Student: The starting design is a nanobody against a Sphingomonas protein containing an antitoxin Xre/MbcA/ParS-like toxin-binding domain.

Target sequence: MPADSAERQGRVTTLAWRLLGGRDEAMAFLNNHDEMLGGRPLDLAVASVEGCEAVERAIAAKAVA

Starting nanobody: QVQLVESGGGMVQPGGSLRLSCAASGFTFSKLADSWVRRAPGKGPEWVSTILANDGSTYYADSVKGRFTISRDNAKNTLYLQMNSLKPEDTALYYCARRKLLSGSGRRKQYWGQGTQVTVSS

The predicted pose of the binder on its target:
Amino acid sequence: MPADSAERQGRVTTLAWRLLGGRDEAMAFLNNHDEMLGGRPLDLAVASVEGCEAVERAIAAKAVA
Amino acid sequence: QVQLVESGGGMVQPGGSLRLSCAASGFTFSKLADSWVRRAPGKGPEWVSTILANDGSTYYADSVKGRFTISRDNAKNTLYLQMNSLKPEDTALYYCARRKLLSGSGRRKQYWGQGTQVTVSS
């Protein structure tokens, strides 16, 4: 996996762990298809900068829902 | 006892600006994140913006990106939202939310203010 993709994966994983209700909630979000994002959040974050930013916004929004 | 009090709302014409404040009273400390959330008439809550406590990273909903700026004054334990280029669709009750990490469990607890009204109308 390219270094930039690995960094994006680490970034969204850390953010989800910090912001969502706990580790189980974080991993469930990152690993399951999300209809608003149009894919599995972890895959989207690895695939592009834009995907990573969208996932980060989704995590932040989910944390306050 | 922690209380969050929002202020700075009001009526403004389209294109105008407002700055919202959310002050914490009593002892309080967030290691996670602070957020702004809004409720427009007849709608559910909509996330607006988040700032991380540790590094100051900021996140915005697409509908406000480029127009709103979240910031924090750690010395005053106060959260701000600078709102520029306001539109009628920004009309809503704006709440701040602060999140705490529960010791030992990794669980989060959220605290909310009462809200401050923003009305954007001709």
């Amino acid at each position: 996996m390219p270094a930039d993709s690995a960094e994006r994966q680490g970034r969204v994983t850390t953010l989800a762990w910090r912001l969502l209700g706990g580790r189980d909630e974080a991993m469930a979000f990152l690993n399951n298809h999300d209809e608003m994002l149009g894919g599995r959040p972890l895959d989207l974050a690895v695939a592009s900068v834009e995907g990573c930013e969208a996932v980060e916004r989704a995590i932040a929004a989910k944390a306050v829902a | 006892q922690v209380q969050l009090v929002e202020s700075g709302g009001g009526m403004v014409q389209p294109g105008g600006s407002l700055r919202l404040s959310c002050a914490a009273s009593g002892f309080t400390f967030s290691k996670l994140a602070d957020s702004w959330v809004r409720r427009a008439p007849g709608k559910g809550p909509e996330w607006v913006s988040t700032i991380l406590a540790n590094d100051g990273s900021t996140y915005y909903a697409d509908s406000v990106k480029g127009r709103f700026t979240i910031s924090r004054d750690n010395a005053k334990n106060t959260l701000y939202l600078q709102m520029n280029s306001l539109k009628p669709e920004d009309t809503a009750l704006y709440y701040c939310a602060r999140r705490k990490l529960l010791s030992g469990s990794g669980r989060r607890k959220q605290y909310w203010g009462q809200g401050t009204q923003v009305t954007v109308s001709s």

How does it sit on the target?

Tutor: The structures and every change in binding are computed predictions, unconfirmed by measurement. Numbering is sequential along each chain, with no antibody scheme.

The nanobody's framework meets a helix near the target's C-terminus: W47 lies against target R57, A60, A61 and V64, while V37 and W112 also touch V64. Binder D62 forms a salt bridge with target R57, with the like-charged binder K65 nearby. In CDR2, L52 rests on target L15 and L19, and Y59 on L15 and E56. From CDR3, R108 hydrogen bonds to the target backbone at W17, R18 and L20 and lies against G21, where a helix runs into a loop.

Student: What does the binder mutation S57T do?

Tutor: S57T is predicted to improve binding, and this mutant becomes the working design. Neither serine nor threonine keeps a lasting contact with the target at this CDR2 position, so the contacts do not explain the gain. Threonine's branched side chain might steady the local backbone, but that is an inference.

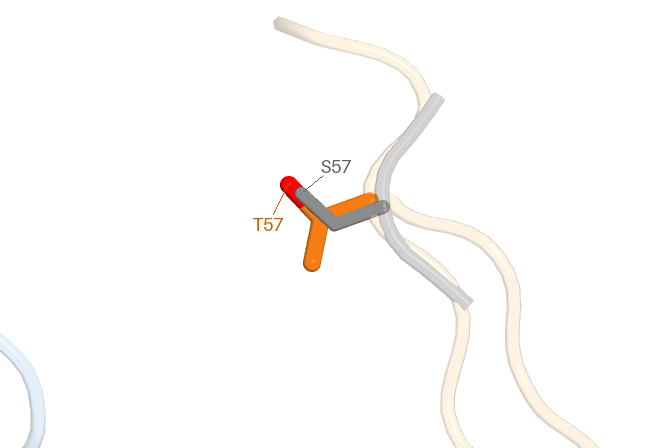
S57T is shown with the old side chain in gray and the new one in orange; target residues, blue in these close-ups, are too distant to appear here. The close-ups each come from a single predicted structure, whose polar contacts are dashed; the text goes by what most predictions agree on, which may be fewer bonds.

Student: What about Y59N, also in CDR2?

Tutor: It is predicted to weaken binding greatly, so tyrosine stays. In the working design, the ring lies across target L15, E56 and A60, whereas the mutant cannot be placed reliably on the target. Asparagine is small and polar, and probably cannot replace that broad surface.

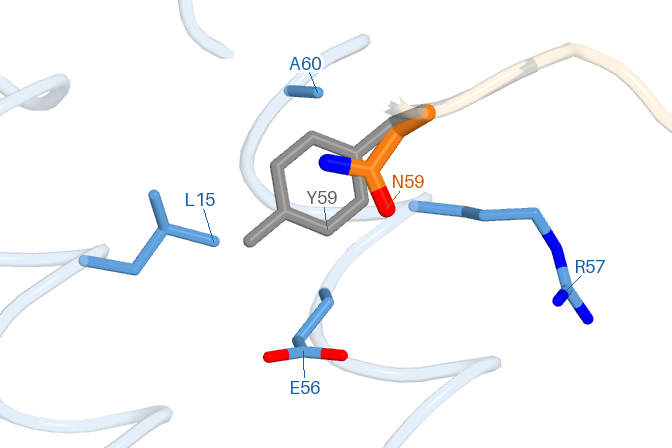
Y59N is overlaid on the working design's pose, beside target L15, E56, R57 and A60.

Student: How does R108Y fare in CDR3?

Tutor: This mutant is predicted to bind more weakly and is set aside. In the current working design, R108 hydrogen bonds to the backbone of target L19 and rests against G21. Tyrosine keeps the bond but loses the G21 contact, suggesting that a rigid ring follows this turn less well than a flexible arginine.

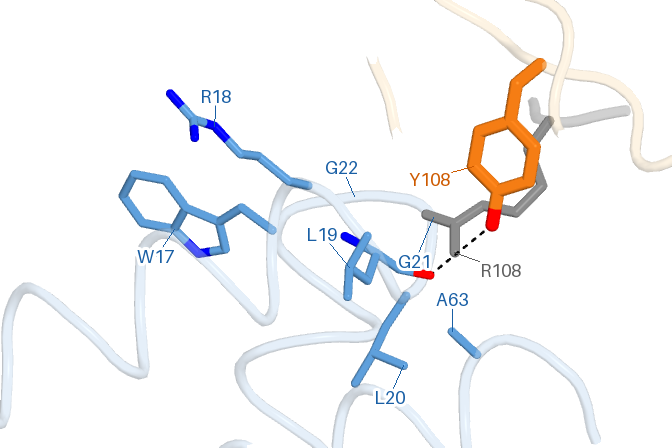
R108Y is shown with target W17 through G22 and A63.

Student: And A33Y in CDR1?

Tutor: A33Y is predicted to impair binding, so alanine remains. Alanine only grazes target L19. Tyrosine presses against L19 and A63, and binder R99 gains a hydrogen bond to the A63 backbone. These added contacts do not account for the loss, though fitting in a large ring may carry a cost.

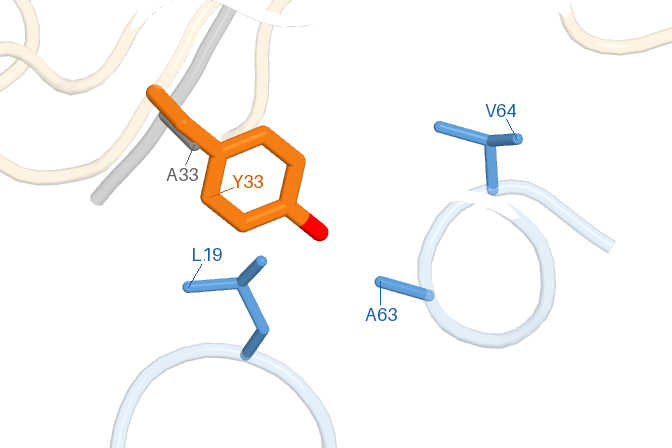
A33Y is shown near target L19, A63 and V64.

Student: What happens with R108V?

Tutor: Valine is predicted to weaken binding and is not kept. It preserves the contact with target G21 but loses the bond to the L19 backbone. Its hydrocarbon side chain cannot donate a hydrogen bond, which is a plausible reason for the decline.

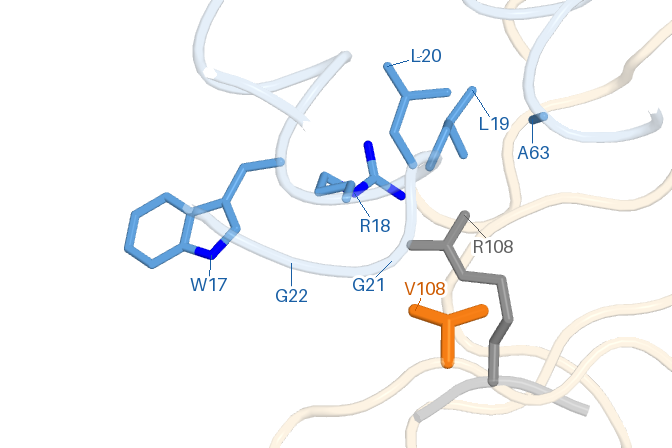
R108V is shown with target W17 through G22 and A63.

Student: What does Q110F do, further along CDR3?

Tutor: The mutant is predicted to bind more weakly, leaving the working design unchanged. Glutamine just brushes target A63 and V64, while phenylalanine makes fuller contact with both. Although those residues are nonpolar, extra hydrophobic contact does not appear to be what this position needs.

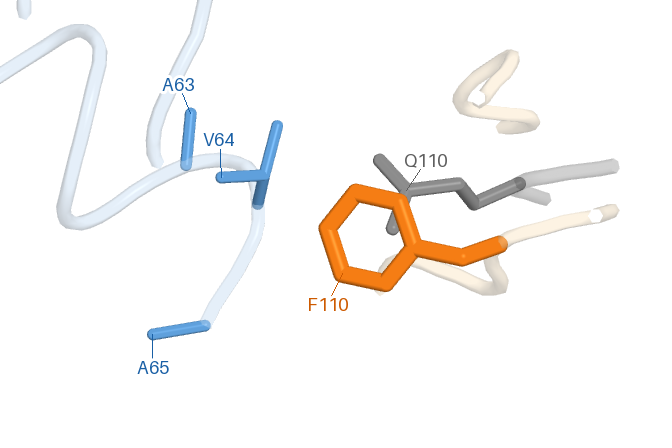
Q110F is shown beside target A63, V64 and A65.

Student: And Q110V?

Tutor: Q110V is predicted to impair binding severely and is dropped. The shorter, branched valine loses even glutamine's light touch on target A63 and V64. Binder R99 gains a hydrogen bond to the A63 backbone, but apparently that cannot compensate.

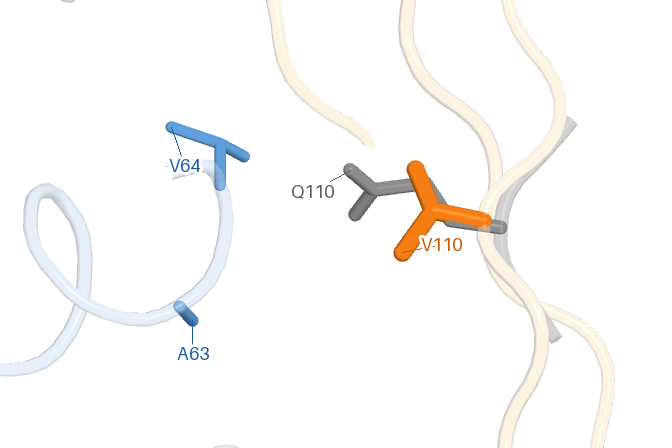
Q110V is shown with target A63 and V64.

Student: What about Q110N?

Tutor: This mutant is predicted to bind far more tightly, so the working design now carries S57T/Q110N. Where glutamine only skims the target, asparagine hydrogen bonds to the backbone of A63. It has the same amide on a chain one carbon shorter, which seems to place the group better. Neither phenylalanine nor valine has a side chain capable of that bond.

Elsewhere, binder L32 gains contact with target R18, Y59 hydrogen bonds to target E56, and R99 bonds to the A63 backbone. These may contribute, although the R99 bond also appears with A33Y and Q110V, so it does not ensure a gain by itself.

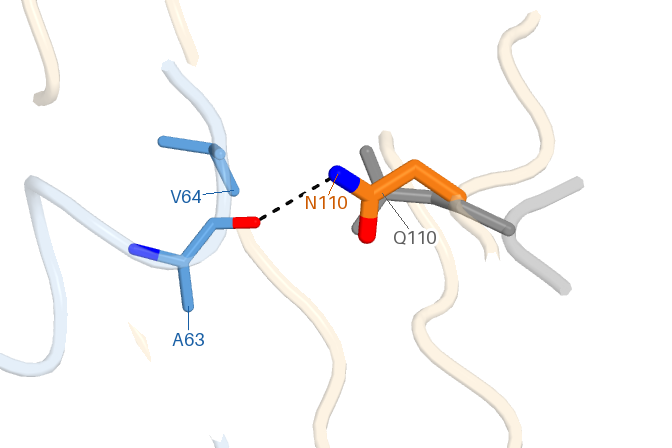
Q110N is shown with target A63 and V64.

Student: How does R99L in CDR3 compare with that design?

Tutor: It is predicted to weaken binding, so arginine stays. R99 lies against target A63 and hydrogen bonds to the backbones of L19 and A63, linking the two helical parts of the site. Leucine offers only nonpolar contact with L19, and binder R108 also loses its bond to the target L20 backbone. The loss of this polar network is the likely cost.

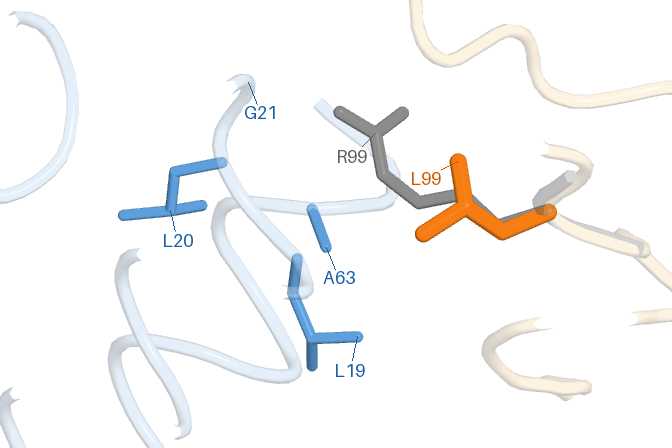
R99L is shown among target L19, L20, G21 and A63.

Student: What does Y59K do?

Tutor: Y59K is predicted to impair binding greatly and is not carried forward. Tyrosine now lies against target L15, E56 and R57 and hydrogen bonds to E56. With lysine, no dependable arrangement of the complex emerges. Lysine could in principle pair with E56, but like asparagine it lacks the flat aromatic face that this patch seems to favor.

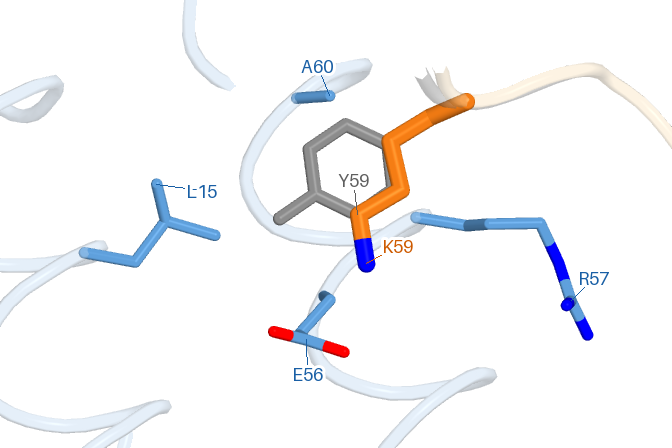
Y59K is overlaid on the working design's pose, beside target L15, E56, R57 and A60.

Student: And L32I in CDR1?

Tutor: Binding is predicted to stay about the same, and the working design keeps leucine. The side chain's contact shifts from target R18 to L19. Binder T50 also loses contact with target A60, and Y59 loses its hydrogen bond to E56. Either those interactions contribute little or the new contact offsets them.

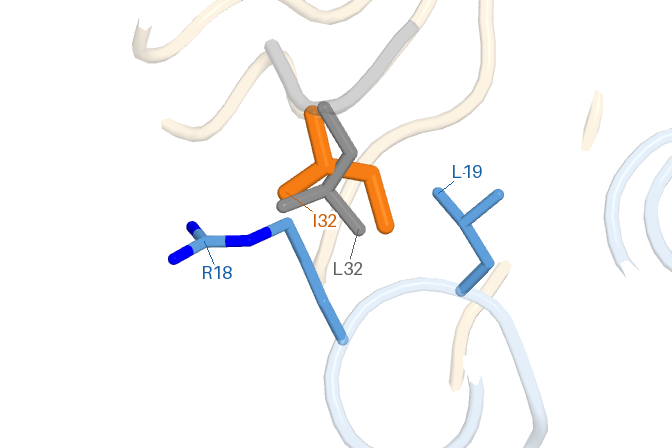
L32I is shown next to target R18 and L19.

Student: How does R108N fare?

Tutor: This mutant is predicted to bind much more weakly, so R108 remains. In the working design, arginine hydrogen bonds to the target backbone at W17, R18 and L20. Asparagine bonds to the backbone at R18 and G21 and rests against G21, so simply making hydrogen bonds seems insufficient. The end of a helix exposes carbonyl oxygens that suit a long, positively charged donor, and tyrosine, valine and asparagine all lack that combination.

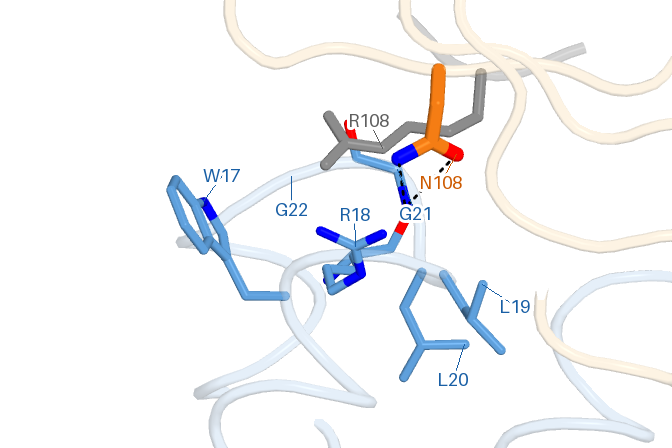
R108N is shown with target W17 through G22.

Student: What about T50V in CDR2?

Tutor: T50V is predicted to weaken binding sharply and is discarded. Threonine sits against target A60, while the mutant's position on the target is too uncertain to interpret. Valine has nearly the same shape, with a methyl replacing the hydroxyl. That hints at a role for the hydroxyl, but the target contacts do not reveal one.

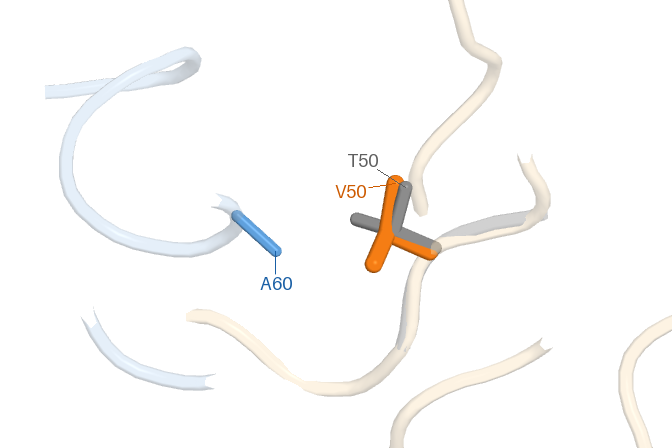
T50V is overlaid on the working design's pose, near target A60.

Student: What happens with S35W in CDR1?

Tutor: Tryptophan is predicted to impair binding severely, so serine stays. Serine scarcely reaches target V64, whereas tryptophan presses on A63 and V64. Meanwhile, binder N110 loses its bond to the A63 backbone and Y59 loses its bond to target E56. The bulky ring probably shifts the interface away from its preferred fit.

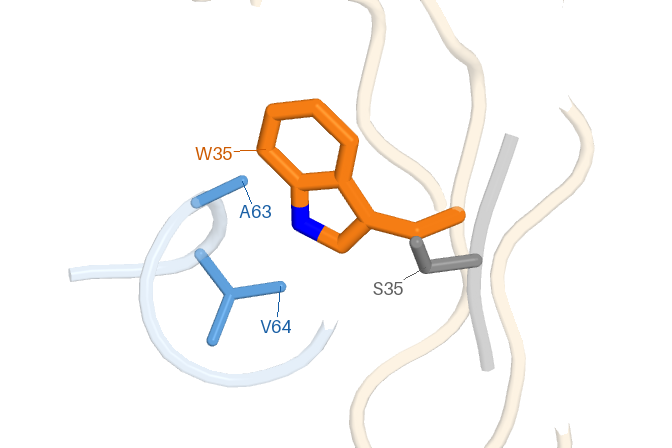
S35W is shown beside target A63 and V64.

Student: And L32W?

Tutor: The mutant is predicted to bind far more weakly, and leucine is retained. Leucine rests against target R18, but tryptophan only brushes it, although binder N54 gains a hydrogen bond to R18. Since isoleucine is tolerated, the ring's size or shape may be the problem.

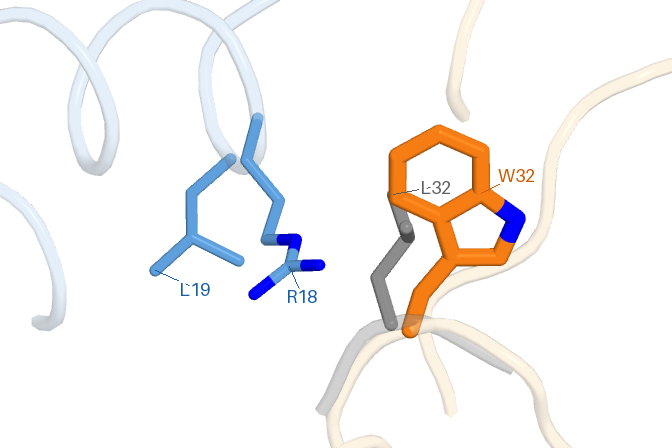
L32W is shown next to target R18 and L19.

Student: What does N54D do in CDR2?

Tutor: It is predicted to leave binding essentially unchanged, so the working design keeps asparagine. N54 lies against target R18, and aspartate turns that contact into a salt bridge. The attraction may be offset by the cost of drawing charged groups away from water.

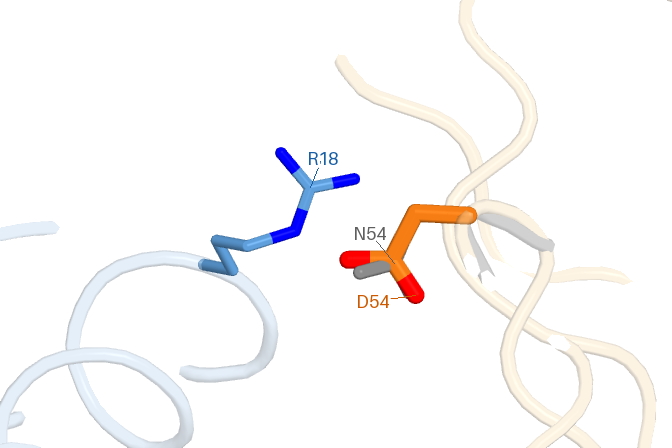
N54D is shown with target R18.

Student: Which design ranks best overall?

Tutor: The S57T/Q110N mutant, which is predicted to bind far more tightly than the starting design and has a confidently modelled interface.

Its sequence is: QVQLVESGGGMVQPGGSLRLSCAASGFTFSKLADSWVRRAPGKGPEWVSTILANDGTTYYADSVKGRFTISRDNAKNTLYLQMNSLKPEDTALYYCARRKLLSGSGRRKNYWGQGTQVTVSS

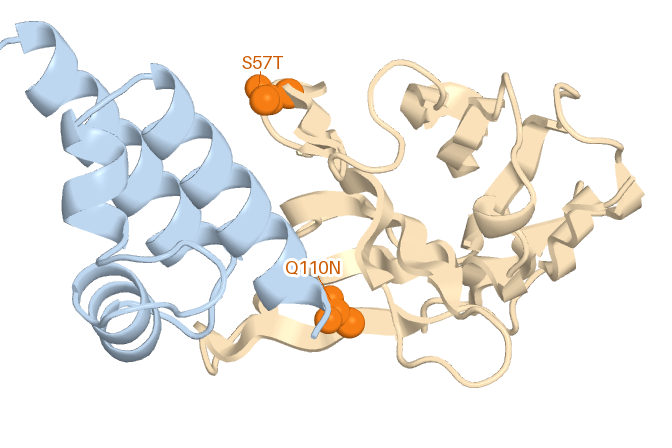
The whole final complex is shown with the target in pale blue, the binder in pale orange and the S57T/Q110N side chains as orange spheres.

Student: So what does this target want from a binder?

Tutor: The predictions favor CDR3 side chains that hydrogen bond to its backbone near the helix ends. That means arginine at 108 for target W17, R18 and L20, arginine at 99 to span L19 and A63, and the short amide of asparagine at 110 for A63.

In CDR2, they favor tyrosine at 59 across target L15, E56 and R57, threonine at 50 beside A60, and threonine at 57 despite its lack of steady contact. Binder V37, W47, L52 and W112 supply nonpolar contact, and D62 pairs with target R57, though no mutant tests these positions. There is some latitude at binder 32, for leucine or isoleucine, and at 54, for asparagine or aspartate.

The predictions argue against large rings at binder 32, 33 and 35, nonpolar replacements at 50, 99 and 110, and giving up Y59 or R108. On this surface, they favor well-placed hydrogen bonds to the backbone over added bulk.